# Ranking variants of a minibinder against a UspA domain protein

The target is a UspA domain protein from Natrialbaceae.

Target sequence: MVQHILTPTDGSDPSIHAIEQATEIANPSDATIHALAVIPEMTRGAKAQEEWDERVTDALERAHEIADREGLEYEQAKLNGPVAREIVDYATEHDIDLIVMGTHGRSGLHRFLVGSVTRRTIETSPIPVVTVPPEE

Starting binder sequence: NEEKEKENFFAAYMIMEDGLSYAYDKGIKLTEEIKDKFEEIGDEFMKEAKKIKNVDDLLKLLEETIKKLKEVVNQ

Here is the predicted structure of the unmutated complex.
Amino acid sequence: MVQHILTPTDGSDPSIHAIEQATEIANPSDATIHALAVIPEMTRGAKAQEEWDERVTDALERAHEIADREGLEYEQAKLNGPVAREIVDYATEHDIDLIVMGTHGRSGLHRFLVGSVTRRTIETSPIPVVTVPPEE
Amino acid sequence: NEEKEKENFFAAYMIMEDGLSYAYDKGIKLTEEIKDKFEEIGDEFMKEAKKIKNVDDLLKLLEETIKKLKEVVNQ
Repeated sequence: MVQHILTPTDGSDPSIHAIEQATEIANPSDATIHALAVIPEMTRGAKAQEEWDERVTDALERAHEIADREGLEYEQAKLNGPVAREIVDYATEHDIDLIVMGTHGRSGLHRFLVGSVTRRTIETSPIPVVTVPPEE
Repeated sequence: NEEKEKENFFAAYMIMEDGLSYAYDKGIKLTEEIKDKFEEIGDEFMKEAKKIKNVDDLLKLLEETIKKLKEVVNQ
């Protein structure tokens, strides 16, 4: 029985779409949604940290609203570090049953981005990972 | 436009993260010296990226930046 679902987010539309799909998976068992934002290790500079902090704070607010709309319990975390590693570490530490994450975006640099964090997470996770393709 | 440029900015950091995945897989410890150099390189990337308007030039800057990051972790 799925009781804890982890939904990593970088604030991108594909990650938010994945959170919406995660609530559909959560609803039958009333699973708790864990929204995790990881600020990449490369953002250690003060300016980059400020930009990323604002973005992930907004993303977590959106995730919370999505979970609330579905009447689901919600937890969140904001971490700094290597992205895939922090995802897997959080999942292990919080007894996550399932990770739900997006894959890629369709425009700009997002076309080059999403597969690698997702692929790395799949390769290292001891916990099942569901991937959500971008919305049409 | 401004929103598209902002999304590319954040995507660029995730691409840089991917470029370092090799070092993370090897379990290389990020010493304070390495972290300080990452900060310097990241600040310079941010400064230069704000001047760039097209994706091709931004990709070239990303390639140069990832090369610098890899050199820091391989020292």

All structures and binding outcomes described here come from computation, and none has been measured.

1. E17W, in the binder's first helix, makes predicted binding far weaker. The original glutamate rests against target P40 and V83 and forms a hydrogen bond with the V83 backbone. With tryptophan, the binder cannot be placed reliably, so there are no new contacts to interpret. A bulky ring is plausibly a poor substitute for a carboxylate, which can accept a hydrogen bond from a backbone amide. The starting design remains the parent sequence, on which the next mutation is made.

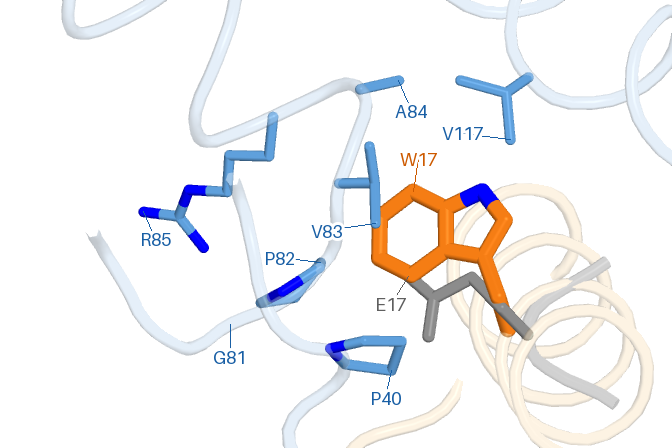
E17W, with the old side chain in gray, the new one in orange, and target residues including P40, V83 and R85 in blue. The close-ups each come from a single predicted structure, whose polar contacts are dashed; the discussion ignores those that don't recur across predictions.

2. E17M is also strongly disfavored by the calculation and gives no trustworthy binding geometry. Methionine is flexible and close to glutamate in size, so bulk alone is an unlikely explanation. Losing the polar group that engages the backbone of target V83 probably matters, and the parent sequence is retained.

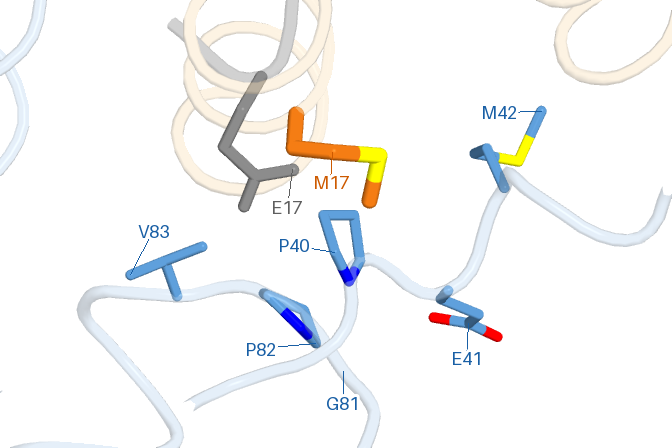
E17M beside target P40, M42, P82 and V83.

3. The E17Y design is predicted to bind more weakly, though the drop is less severe. Its placement on the target is again uncertain. Tyrosine can form hydrogen bonds, but a hydroxyl on a rigid ring seems unable to replace the glutamate carboxylate at target V83. The mutation is set aside.

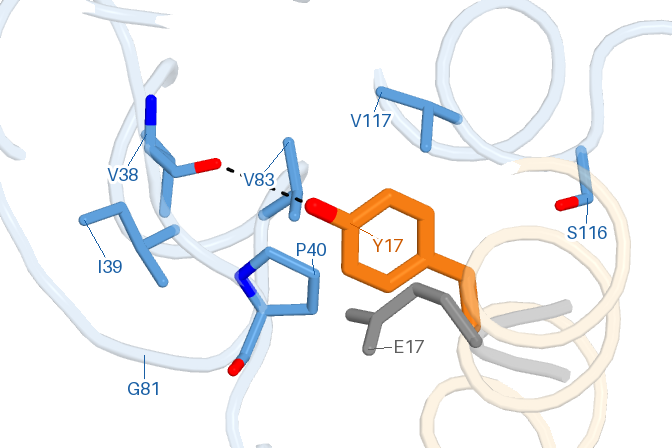
E17Y with target P40, V83, S116 and V117.

4. D43F, in the second helix, is predicted to stabilize the complex, and this design becomes the parent sequence. The aspartate only grazes target G45, and the phenylalanine has no consistent target partner. The binder shifts, however: its F9, Y13 and L20 gain contacts with target A48, P40 and E41, respectively, while its N8 and A11 leave target L109. Any benefit appears indirect, perhaps through how the helices settle on the target.

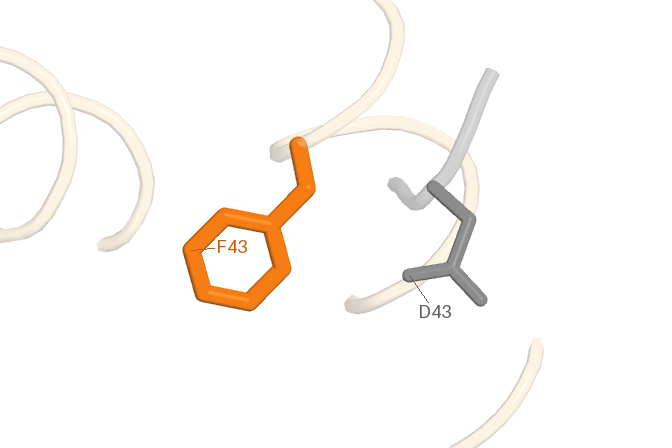
D43F, with the old binder overlaid on the new pose and no target residue near enough to draw.

5. With M16G, in the first helix, predicted binding is much weaker. Binder M16 lies against target M42, which glycine can hardly reach. Binder E17 gains contacts with target P40 and the M42 backbone, but binder Y13 and E39 lose their packing against P40 and R44. Glycine both removes a hydrophobic contact and tends to loosen helices, and either could contribute. Methionine stays.

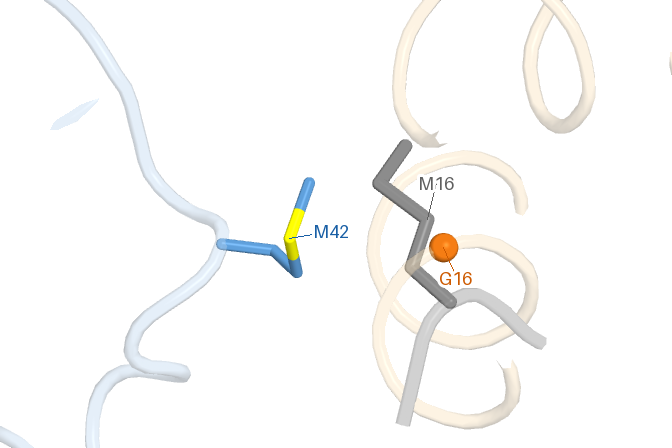
M16G next to target M42.

6. E17D is favored by the calculation and joins D43F in the parent sequence. Aspartate keeps both the packing and the backbone hydrogen bond at target V83, while giving up glutamate's contact with V117. Elsewhere, binder E7, A11 and M14 gain contacts with target H110, L109 and V83, and binder Y13 leaves P40. The site appears to prefer a carboxylate, and a shorter one may let the rest of the first helix fit better.

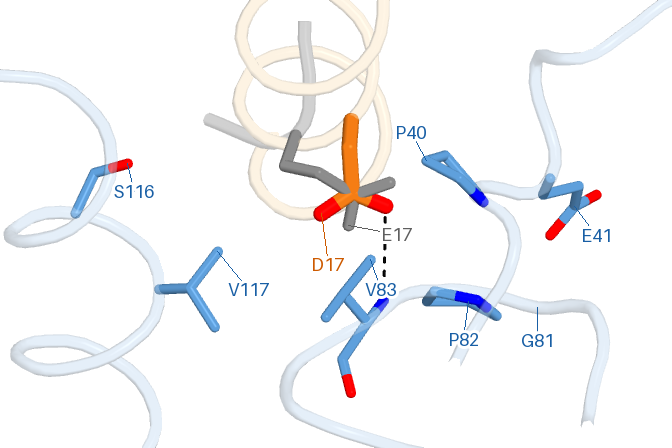
E17D among target P40, P82, V83 and V117.

7. Reversing the earlier mutation with F43D is predicted to destabilize the complex. The restored aspartate brushes target G45, and some contacts appear, including a hydrogen bond from binder N8 to the target L109 backbone. However, binder D18 loses its salt bridge to target R120, and binder L20 leaves target E41 and M42. F43 is kept: despite lacking a steady contact of its own, it is preferred with either acid at position 17.

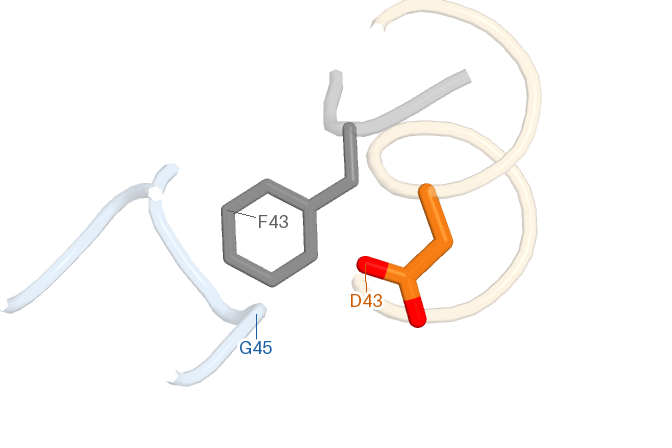
F43D near target G45, with the old binder overlaid on the new pose.

8. E32D, in the second helix, leaves predicted binding about the same. Glutamate forms a salt bridge with target R44, whereas the shorter aspartate makes no lasting contact. Binder I15 and V55 also lose touch with target L113 and F112. This salt bridge seems dispensable, perhaps because other binder acids also pair with R44. The parent sequence is unchanged.

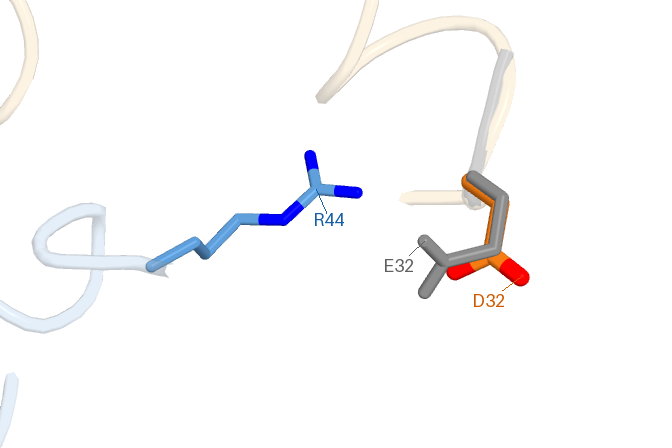
E32D and target R44.

9. F10W, in the first helix, gives a design predicted to bind far more weakly. Phenylalanine fits against E51, W52 and R55 on a target helix. Tryptophan keeps W52 and R55 but loses E51, and the salt bridge from binder E7 to R55 disappears. The larger ring probably disturbs a close fit, so being aromatic is not enough. F10 is retained.

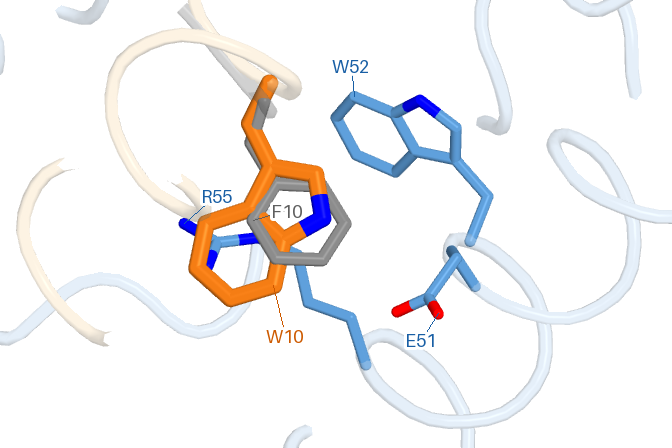
F10W against target E51, W52 and R55.

10. The calculation disfavors D18K, a charge reversal in the first helix. The aspartate's salt bridge with target R120 gives way to a hydrogen bond between lysine and target S116, while binder L20 and Y24 lose packing against target P82 and E41. A negative charge likely suits the neighborhood of R120 better than a positive one, and D18 stays.

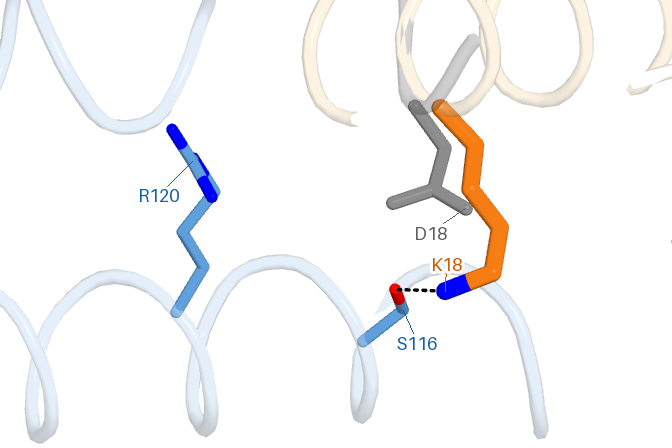
D18K with target S116 and R120.

11. Y13M, also in the first helix, is predicted to destabilize the complex greatly. Tyrosine spans M42 and T43 in a target loop and W52 in a target helix, while methionine reaches only W52. The salt bridge between binder E7 and target R55 is among the other losses. The broad ring appears to connect surfaces that a slender chain cannot, and the parent sequence keeps it.

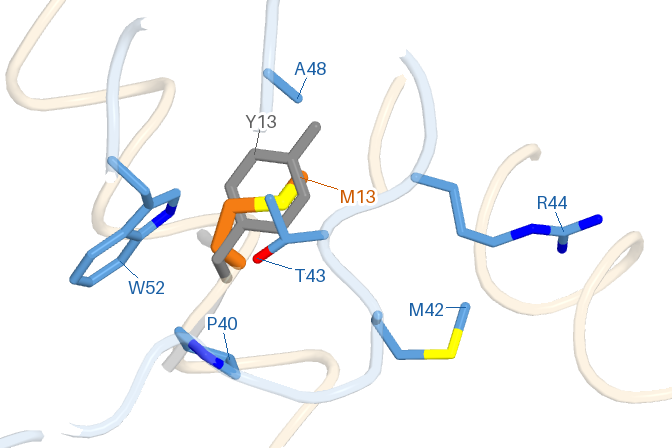
Y13M amid target M42, T43, A48 and W52.

12. I15M makes no appreciable difference to predicted binding. This first-helix isoleucine leans on target L113, which methionine only skims. Binder D18 gains a backbone hydrogen bond with target R120, and binder Y24 loses packing against target E41. These changes may offset each other, or the L113 contact may contribute little. The mutation is not carried forward.

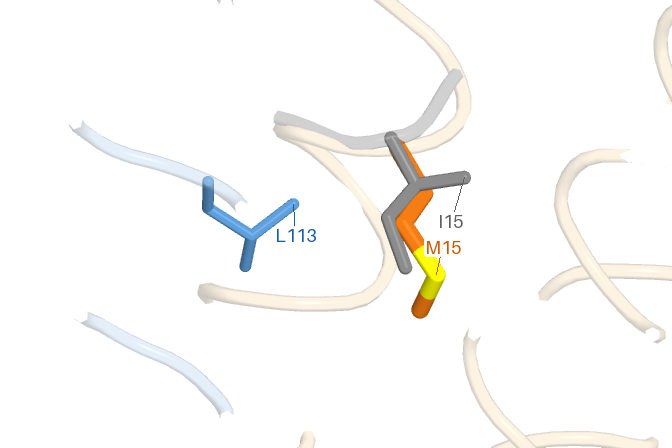
I15M beside target L113.

13. Predicted binding is weaker with E32W. Tryptophan lies against target R44 in place of the salt bridge, while binder K35 loses its own packing on R44 and several other contacts rearrange. Since aspartate loses the same salt bridge without penalty, the likelier causes are the ring's bulk or the removal of negative charge near the arginine. E32 is retained.

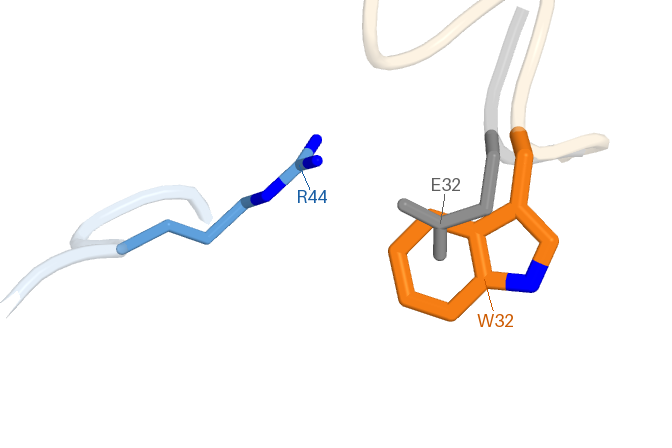
E32W and target R44.

14. K35H, in the second helix, is essentially neutral in the calculation. Like lysine, histidine contacts target M42 and R44 and has a hydrogen bond with R44. Binder D36 loses its salt bridge to that arginine, among other losses, while binder L30 and L62 gain contacts with target E41 and L109. Either side chain seems able to cover this loop, and the parent sequence stands.

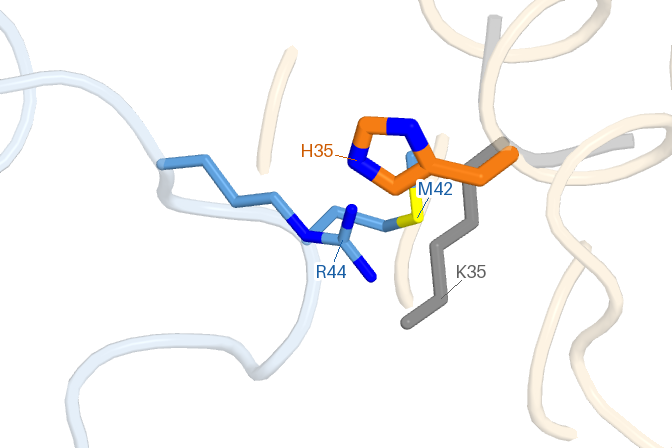
K35H alongside target M42 and R44.

15. The D36S design is predicted to bind about as tightly as the parent sequence. At this second-helix position, a salt bridge with target R44 dwindles to a glancing contact, and the backbone hydrogen bond between binder K35 and R44 is lost. As at position 32, an individual salt bridge to R44 appears expendable. Serine is not adopted.

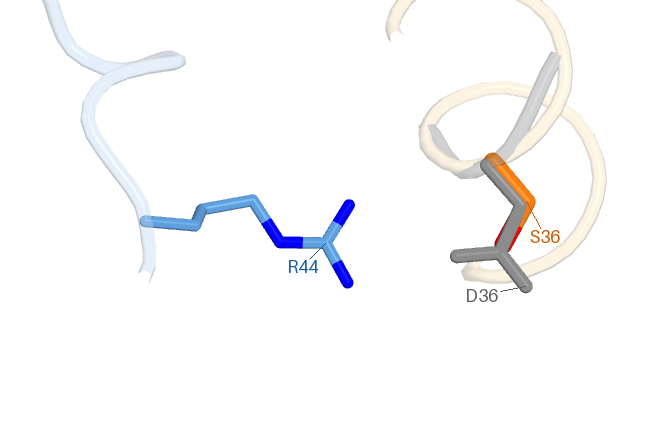
D36S near target R44.

16. E39D, a turn further along the helix, is neither favored nor disfavored by the calculation. Both acids rest against target R44 and form a salt bridge with it, suggesting that the flexible arginine accommodates either length. The parent sequence keeps E39.

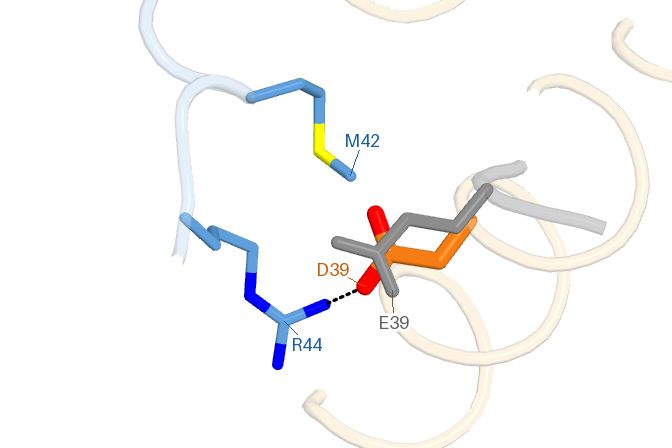
E39D with target M42 and R44.

17. V55L, in the third helix, leaves the predicted stability of the complex much as it was. Valine contacts target F112, whereas leucine meets G108, and binder L62 gains a contact with target L109. One small patch of packing seems to be exchanged for a comparable one. Valine stays.

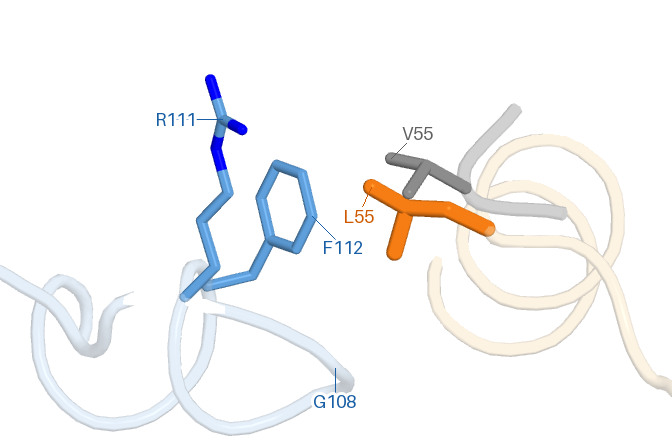
V55L facing target G108, R111 and F112.

18. M16F is strongly disfavored by the calculation. Phenylalanine contacts target M42 just as methionine does, and binder Y13 and K35 even gain interactions with target P40 and E41. The contacts do not explain this result. Taken with M16G, it suggests that methionine's particular size and flexibility matter, and M16 is retained.

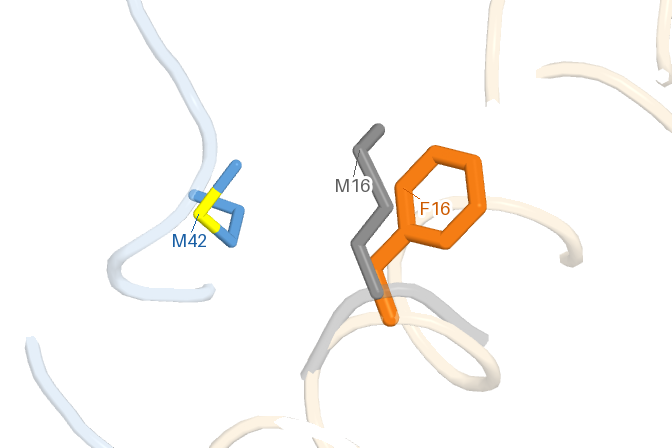
M16F next to target M42.

19. With Y22W, predicted binding is effectively unchanged. Both rings make only marginal contact with target R120, so this first-helix position probably lies at the edge of the interface, where a larger ring adds little. The mutation is not kept.

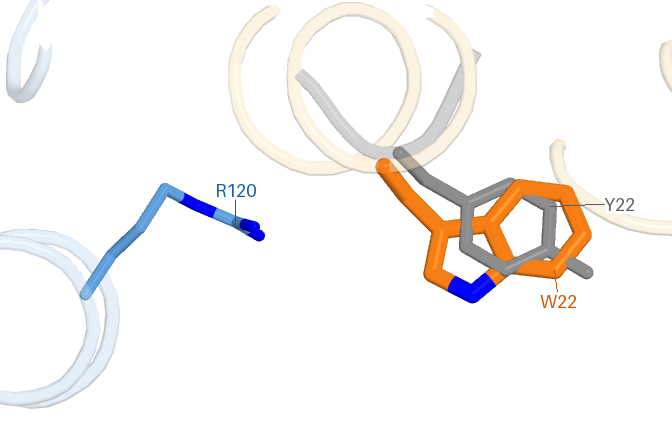
Y22W and target R120.

The best design overall is design 6, which carries E17D and D43F. It is predicted to bind far more tightly than the starting design, and its interface is modelled with confidence.

Final binder sequence: NEEKEKENFFAAYMIMDDGLSYAYDKGIKLTEEIKDKFEEIGFEFMKEAKKIKNVDDLLKLLEETIKKLKEVVNQ

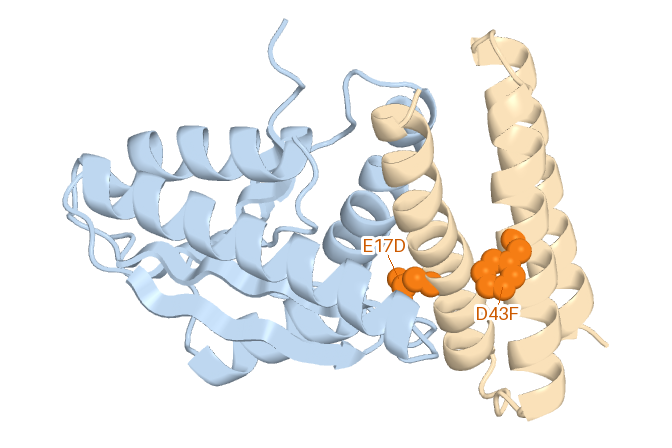
The whole final complex, with the target in pale blue, the binder in pale orange, and the side chains changed by E17D and D43F as orange spheres.

The predictions favor a binder whose first helix carries the interface with closely fitted side chains. They prefer phenylalanine at position 10 against target E51, W52 and R55, tyrosine at 13 across target M42, T43 and W52, and methionine at 16 against target M42. Position 17 does best with an acid, preferably aspartate, hydrogen bonded to the target V83 backbone, and position 18 with an acid paired with target R120. In the second helix, phenylalanine is favored over aspartate at 43, apparently through an indirect effect.

The calculation is more tolerant around target R44, where modest single mutations at binder positions 32, 35, 36 and 39 change little. The same holds for the conservative mutations at 15, 22 and 55. The predictions argue against tryptophan at 10 or 32, methionine at 13, glycine or phenylalanine at 16, large uncharged side chains at 17, and lysine at 18.